Researcher: The target is a phage tail assembly protein from Pseudomonadota, possibly just one domain of it. Its sequence is: MVAKITKPAGADEDKKDLPAWLKPGDGFVDVVLSRALDLSGSKTTVLRVREVTVDDQLTVEEMKGSEARKEISLFANLCEVSPADIAKLPLRDYARLQASLGVFTD

The starting binder is an antibody Fv: VH: QVQLVQSGPEVKKPGTSMKISCKASGFTFTSYNIQWVRQARGQRLEWIGWILTLTGNTNYAQKFQERVTITRDMSTSTAYMELSSLRSEDTAVYYCAALNLKIMAIEYWGQGTLVTVSS VL: DIQMTQSPSSLSASVGDRVTITCRASQSIDADLNWYQQKPGRAPKLLIYAANLLDSGVPSRFSGSGSGTDFTLTISSLQPEDFATYYCQQILYGPSTFGQGTKLEIK

The predicted pose of the binder on its target:
Amino acid sequence: MVAKITKPAGADEDKKDLPAWLKPGDGFVDVVLSRALDLSGSKTTVLRVREVTVDDQLTVEEMKGSEARKEISLFANLCEVSPADIAKLPLRDYARLQASLGVFTD
Amino acid sequence: QVQLVQSGPEVKKPGTSMKISCKASGFTFTSYNIQWVRQARGQRLEWIGWILTLTGNTNYAQKFQERVTITRDMSTSTAYMELSSLRSEDTAVYYCAALNLKIMAIEYWGQGTLVTVSS
Amino acid sequence: DIQMTQSPSSLSASVGDRVTITCRASQSIDADLNWYQQKPGRAPKLLIYAANLLDSGVPSRFSGSGSGTDFTLTISSLQPEDFATYYCQQILYGPSTFGQGTKLEIK
């Protein structure tokens, strides 16, 4: 590792306001759904997405199936819900889950 | 500094394929979704598709579904877009763009690649 | 697919004018709308995301409003560098779509 470290201006902090439906916490992101949804018999308004790890990335790379199915399985694990619950999300709410992956950047 | 550097302009004959590279630097590649957008002279921006860099998952506009392939190479932080069965109406400037996932908006744009399709 | 319709298609204005550009979505997209500025021969530049949030470095004379289907981009006092084409975009509601653009020209 090179000992000299120079940070680009504006690249080391994200000071952008987030959309109202994206609420970071300590080690997780709460994603507010566009409306209450019935997920496995529970009315759900928020999905909590834990921070993705290198192990999660490796697990996804090692899965079989289409890239879309792997991604659904990833979110199911991160949200602690079933893959079926993720698969039935409206597209707009699925896109909100995808946005959560961008929150924990260094 | 943040950059998306695309491969150079191409002149192609109808019926052939083209492939554009888009090398990203200066940002965390997995925090972004790479978008491909084209613009013919004097026309609107037209969305082609995206790839989520973390998972490799893709989505294409239906118009391009049968002819487009978007890929990425994590080791080089490079995305690629290949369009096959080219026609004259595919003549356009092709952009790669980095969508910042946490704001769901395109934050950085490549310089564009002019692809001209003519006999 | 969601259609994005901008109005007007073009307009002429003078430096110092207040201008308003509208974007209508064919169905509700909540507040999930982006605005871009594009000058000839250049890639687009992000102005506003989530309908009303200014991107870093965008002058405060730009503002956005709206939710649901009807959205507005406003420039409170037009400057010479604001003559460009403006595009709205939705990205969360299926395949991403752009409006057809609004060309803002000097009068």

Where does it sit?

Modeller: Across a largely helical surface, from target Glu67 and Glu71 to Arg92 and Arg96, and on loops carrying Lys16 and Trp21. Numbering is sequential along each chain, and binder residues are marked VH or VL. All structures and outcomes here are computed predictions, not experimental findings.

Researcher: The first trial is VH Asn57Asp + Lys102Arg + Met104Arg + VL Tyr93Phe. What happens?

Modeller: VH Asn57 hydrogen-bonds to target Glu71, VH Lys102 lies against Leu18, Gly102 and Val103, VH Met104 against Trp21 and Ala99, and VL Tyr93 against Arg92. The combination is a predicted loss. Both arginines keep their predecessors' partners, but VH Asp57 brings negative charge beside Glu71, a plausible cost. VL Phe93 only grazes the target, and VL Asp32 loses its bonds to Trp21 and Arg96.

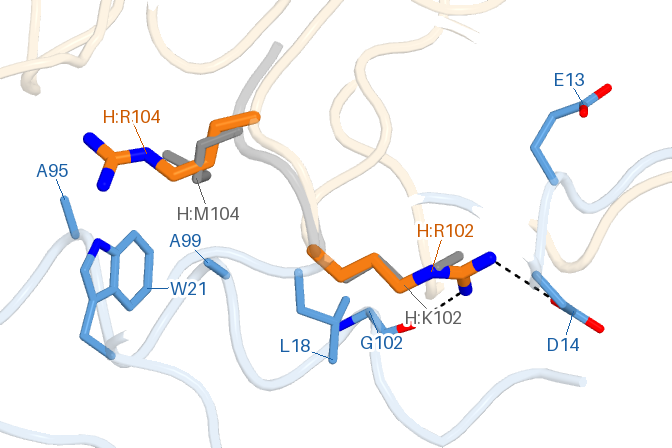
VH Lys102Arg + Met104Arg near target Leu18, Trp21 and Ala99, with old side chains gray, new ones orange and target residues blue. These views use one predicted model apiece and draw its polar contacts as dashes; the discussion ignores those that don't recur across predictions.

Researcher: And VH Gly56Tyr + Ile103Leu + VL Asp32Trp + Tyr93Glu?

Modeller: VH Gly56 brushes target Glu67, VH Ile103 meets Lys16, VL Asp32 binds Trp21 and Arg96, and VL Tyr93 meets Arg92. The modelled interface deteriorates sharply, with no reliable pose. Replacing a salt-bridging aspartate with bulky tryptophan may contribute.

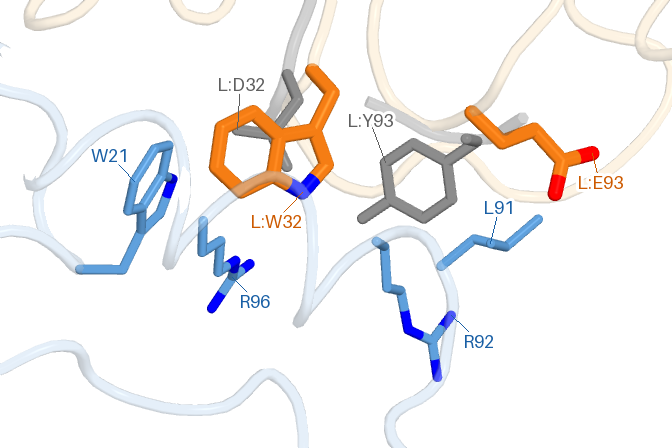
VL Asp32Trp + Tyr93Glu overlaid on the parent pose, near target Trp21, Arg92 and Arg96.

Researcher: What about VL Asp55Asn alone?

Modeller: VL Asp55 forms a salt bridge with target Lys16. The mutation is predicted to be neutral and is not kept. Asparagine hydrogen-bonds to the same lysine, so the charge seems dispensable.

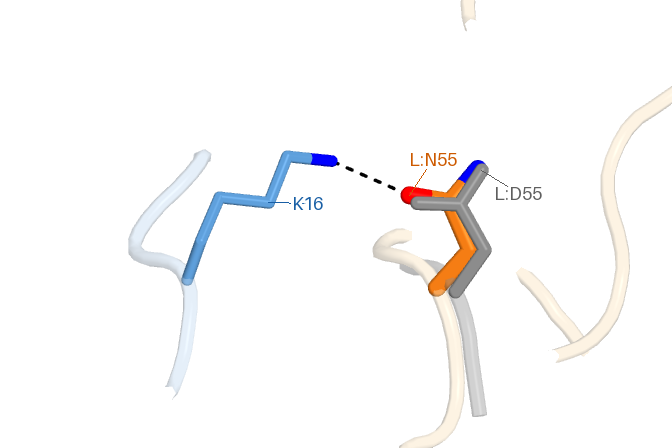
VL Asp55Asn beside target Lys16.

Researcher: How does VH Leu54Phe + VL Leu92Ala fare?

Modeller: VH Leu54 rests on target Gln57 and Leu101, and VL Leu92 on Trp21 and Ala95. This pair is predicted to bind worse. The phenylalanine additionally reaches Val52, Leu74 and Thr105, but the alanine merely skims Arg92. Lost hydrophobic cover on Trp21 and Ala95 may outweigh the added packing.

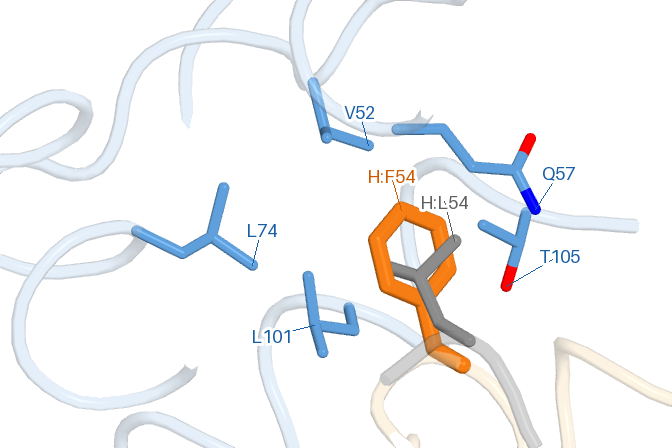
VH Leu54Phe among target Val52, Gln57, Leu74, Leu101 and Thr105.

Researcher: And VH Leu54Phe + VL Ile91Val?

Modeller: VH Leu54 has the same partners as before, while VL Ile91 has no steady target contact. The modelled interface improves, and this becomes the parent sequence. The ring again spans target Val52, Gln57, Leu74, Leu101 and Thr105, and the valine makes no lasting contact. Fuller coverage of this mostly hydrophobic patch is the likely reason, though neither mutation appears alone.

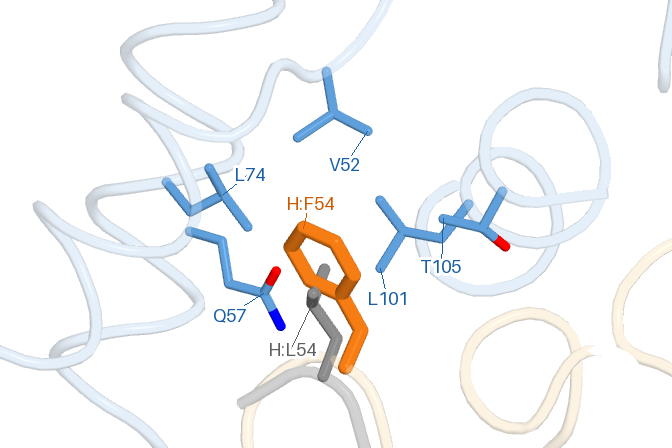
VH Leu54Phe with target Val52, Gln57, Leu74, Leu101 and Thr105.

Researcher: Next is VH Thr28Phe + Ser31Thr + VL Leu53Phe + Tyr93Phe.

Modeller: VH Thr28 grazes target Thr105, VH Ser31 hydrogen-bonds to Thr105 and Asp106, VL Leu53 meets Asp17, and VL Tyr93 meets Arg92. The result is a large predicted loss, without a dependable pose. Three side chains grow, so crowding is possible, but no single culprit emerges.

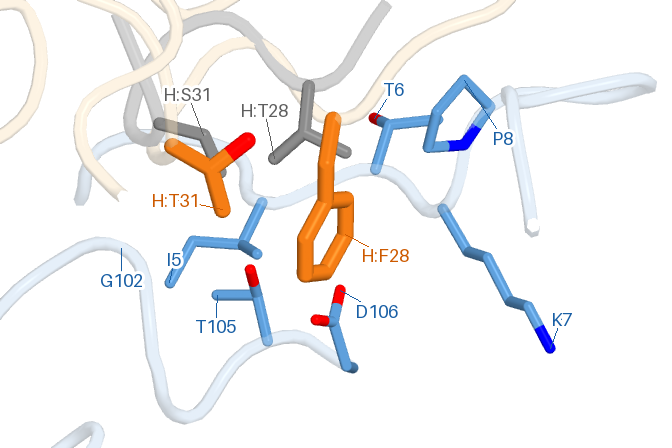
VH Thr28Phe + Ser31Thr near target Gly102, Thr105 and Asp106.

Researcher: What does VH Asn57Arg do?

Modeller: VH Asn57, in CDR-H2, sits against target Glu67, Ala68 and Glu71, hydrogen-bonding to Glu71 and the Ala68 backbone. The mutation is expected to hurt. Arginine gains a salt bridge to Glu71 and a hydrogen bond to Tyr94, but gives up Glu67 and the backbone bond. A compact amide's fit apparently matters more here than complementary charge.

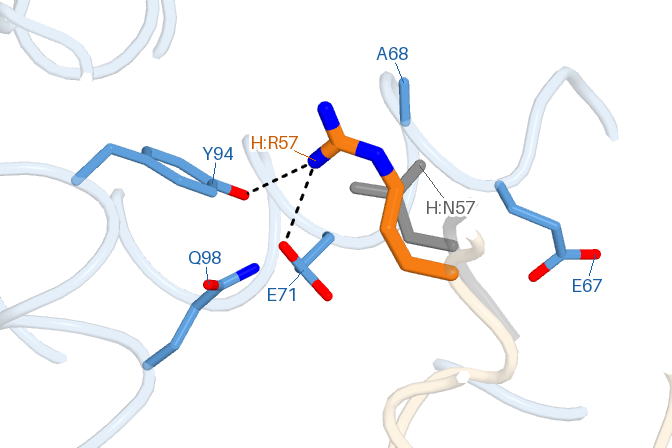
VH Asn57Arg near target Glu67, Ala68, Glu71 and Tyr94.

Researcher: And VH Met104Arg by itself?

Modeller: VH Met104, in CDR-H3, lies on target Trp21 and Ala99. This is a predicted gain and joins the parent sequence, so the first trial's loss probably came from its companions. Arginine keeps both partners and could favor the tryptophan ring through a cation–π interaction. That is an inference, as the surrounding changes are mixed: VH Thr28 and Ser31 gain contact with Thr105, while VL Asp32 and Leu92 release Trp21, and VH Phe54 releases Leu101.

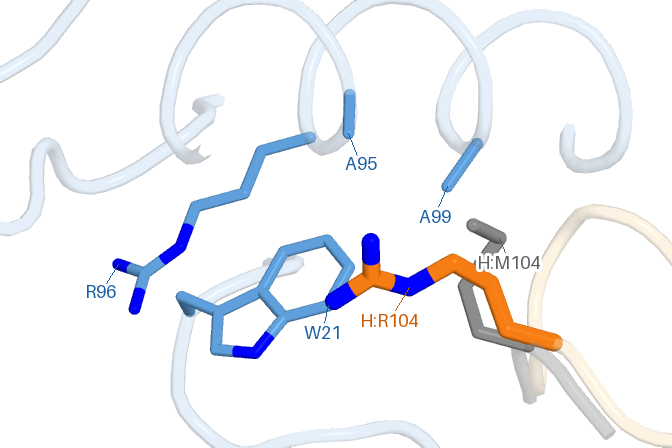
VH Met104Arg near target Trp21, Ala95, Arg96 and Ala99.

Researcher: What about VH Phe54Asn + Arg104Pro?

Modeller: VH Phe54 covers target Val52, Gln57 and Leu74, and VH Arg104 covers Trp21 and Ala99. The pair is predicted to be strongly deleterious, leaving no convincing pose. Two large packing side chains disappear together, and proline may also distort CDR-H3.

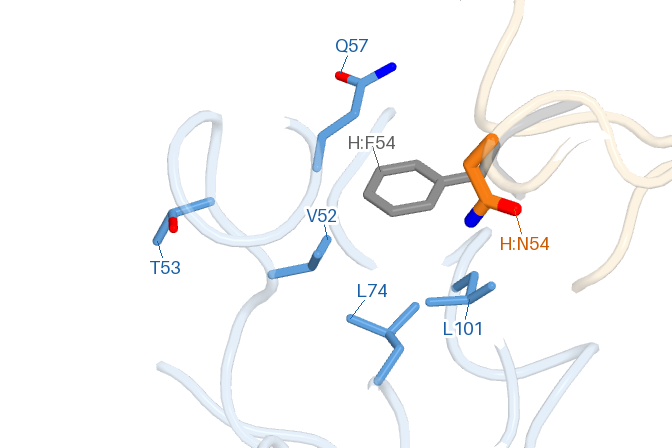
VH Phe54Asn overlaid on the parent pose, near target Val52, Gln57 and Leu74.

Researcher: Then VH Ser31Lys + Asn33Ser + Leu52Ile + Asn100Asp?

Modeller: VH Ser31 hydrogen-bonds to target Thr105 and Asp106, VH Leu52 meets Gln98, and the two asparagines lack steady target contacts. The set is predicted to bind better, and all four enter the parent sequence. The lysine trades the hydrogen bonds for packing against Gly102 and Thr105, the isoleucine keeps Gln98, and the other two still have no regular partner. These contacts do not clearly explain the gain.

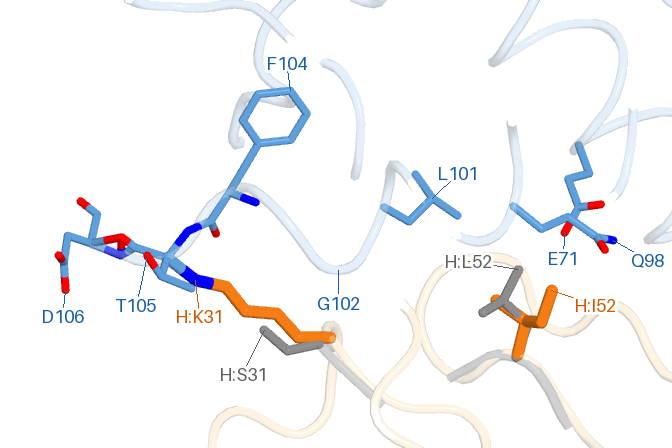
VH Ser31Lys + Leu52Ile near target Gln98, Gly102, Thr105 and Asp106.

Researcher: How about VH Lys31Gly + Ile52Lys + Gly56Glu + Ile103Asn?

Modeller: In that order, the old residues touch target Gly102 and Thr105, then Gln98, Glu67 (lightly) and Lys16. The predicted loss is large, and no pose is trustworthy. Nonpolar packing is probably stripped away, and the new glutamate could repel Glu67.

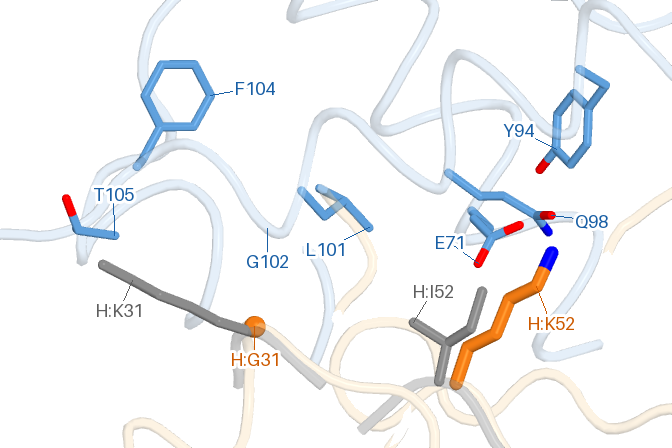
VH Ile52Lys + Lys31Gly overlaid on the parent pose, near target Gln98, Gly102 and Thr105.

Researcher: And VH Asn57Ala + Leu101Trp + Lys102Val + Ile103Glu?

Modeller: VH Asn57 bonds to target Glu71. In CDR-H3, VH Leu101 meets target Ala99 and Leu101, VH Lys102 meets Leu18, Gly102 and Val103, and VH Ile103 meets Lys16. The modelled interface deteriorates badly, with no settled pose. Removing a hydrogen bond while reshaping three consecutive contact residues may be too disruptive.

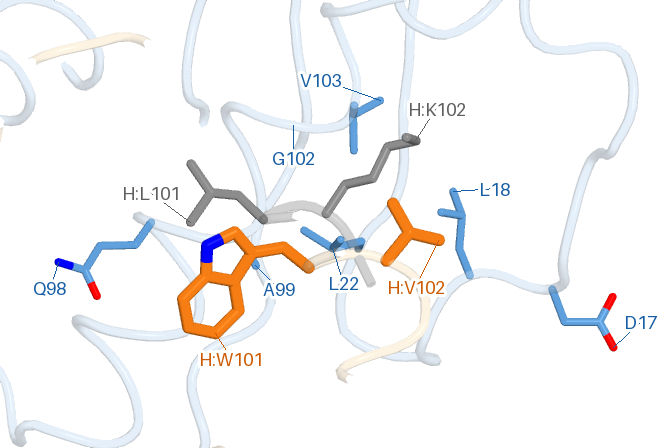
VH Lys102Val + Leu101Trp near target Leu18, Ala99, Gly102 and Val103.

Researcher: What does VL Asp55Tyr do?

Modeller: VL Asp55 still pairs with target Lys16. Predicted binding is essentially unchanged, so the parent sequence stays. Tyrosine finds no steady partner, but VH Asp100 picks up a salt bridge to Lys16, perhaps compensating. As with asparagine, this position seems not to need its charge.

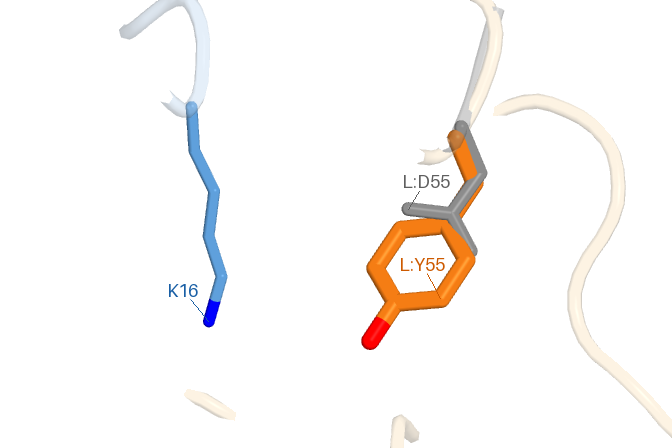
VL Asp55Tyr with target Lys16.

Researcher: And VH Lys102Glu + Arg104Lys + VL Asp30Leu + Asp55Leu?

Modeller: VH Lys102 lies on target Leu18, Gly102 and Val103, and VH Arg104 on Trp21 and Ala99. VL Asp30 and Asp55 form salt bridges with Arg92 and Lys16, respectively. Together the mutations are expected to hurt greatly, and the pose is unresolved. Since VL position 55 tolerates other substitutions, the remaining three are likelier causes.

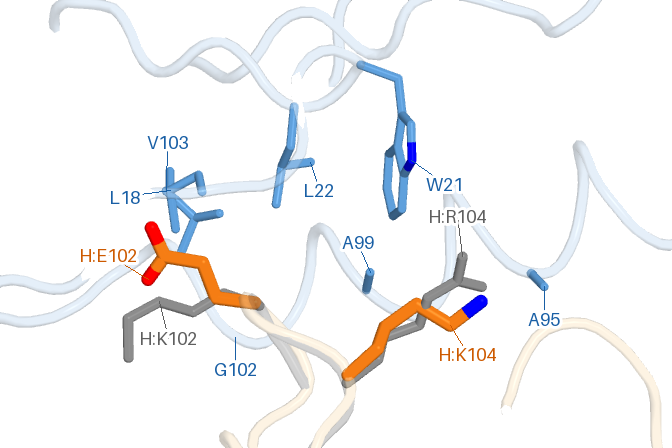
VH Lys102Glu + Arg104Lys overlaid on the parent pose, near target Leu18, Trp21, Ala99 and Val103.

Researcher: What about VL Ser28Asn?

Modeller: VL Ser28, in CDR-L1, only skims target Arg92. The change is predicted to be neutral and is not adopted. The new residue's backbone hydrogen-bonds to Arg92, while VH Lys31 loses Thr105, so the effects may cancel.

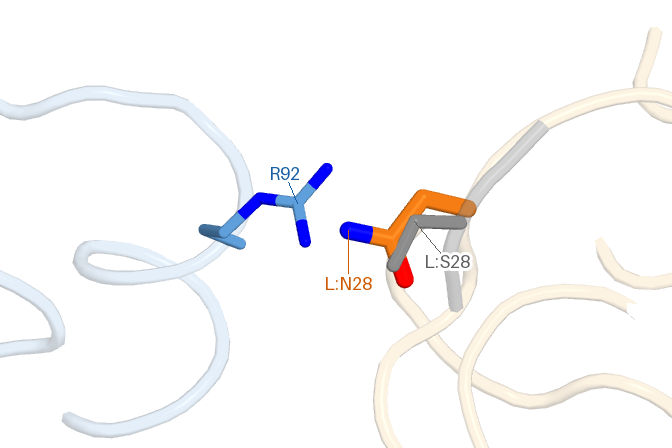
VL Ser28Asn beside target Arg92.

Researcher: And VH Lys31Ser + Ser33Asn + Ile52Asn + Glu107Asp?

Modeller: VH Lys31 meets target Gly102 and Thr105, VH Ser33 has no steady partner, VH Ile52 meets Gln98, and VH Glu107 pairs with Lys16. This variant is predicted to bind far worse. The serine regains hydrogen bonds to Thr105 and Asp106, and the aspartate keeps the salt bridge. However, VH Asn52 leaves Gln98, and packing is lost from VH Leu101 to Ala99 and VL Tyr93 to Arg92. The first two mutations restore starting residues, making the polar residue at VH position 52 the leading suspect.

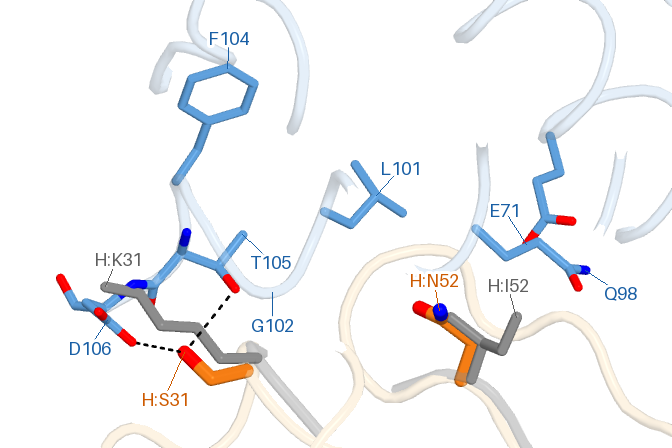
VH Lys31Ser + Ile52Asn near target Gln98, Gly102, Thr105 and Asp106.

Researcher: Which design is best overall?

Modeller: The one carrying VH Ser31Lys + Asn33Ser + Leu52Ile + Leu54Phe + Asn100Asp + Met104Arg + VL Ile91Val. It is predicted to bind far better than the start, with a confidently modelled interface. Its sequence is: VH: QVQLVQSGPEVKKPGTSMKISCKASGFTFTKYSIQWVRQARGQRLEWIGWIITFTGNTNYAQKFQERVTITRDMSTSTAYMELSSLRSEDTAVYYCAALDLKIRAIEYWGQGTLVTVSS VL: DIQMTQSPSSLSASVGDRVTITCRASQSIDADLNWYQQKPGRAPKLLIYAANLLDSGVPSRFSGSGSGTDFTLTISSLQPEDFATYYCQQVLYGPSTFGQGTKLEIK

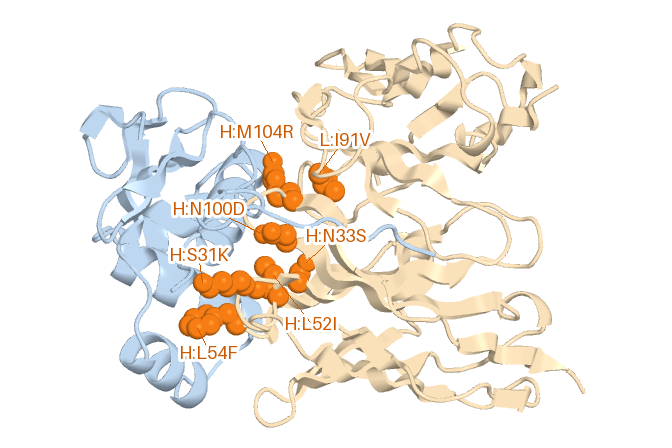
The final complex, with the target pale blue, the binder pale orange and side chains that differ from the start as orange spheres.

Researcher: So what does this target want from a binder?

Modeller: The predictions favor a close-fitting CDR-H2: a branched hydrophobic residue at VH 52 against target Gln98, an aromatic at VH 54 over Val52 and Leu74, and Thr55 and Asn57 hydrogen-bonding to Glu71. In CDR-H3 they favor arginine at VH 104 on target Trp21 and Ala99, the only gain traced to one mutation, alongside the packing of VH Leu101, Lys102 and Ile103. VH Lys31 adds cover at target Gly102 and Thr105. VL Asp30, Leu92 and Tyr93 surround target Arg92, and VH Glu107 pairs with Lys16, while VL 28 and 55 look tolerant.

They disfavor either charge at VH 57, polar replacements at VH 52 or 54, shrinking VL Leu92, and reshaping several contact residues at once, though most of that evidence comes from combined mutations. An extra salt bridge or hydrogen bond does not by itself bring a predicted gain.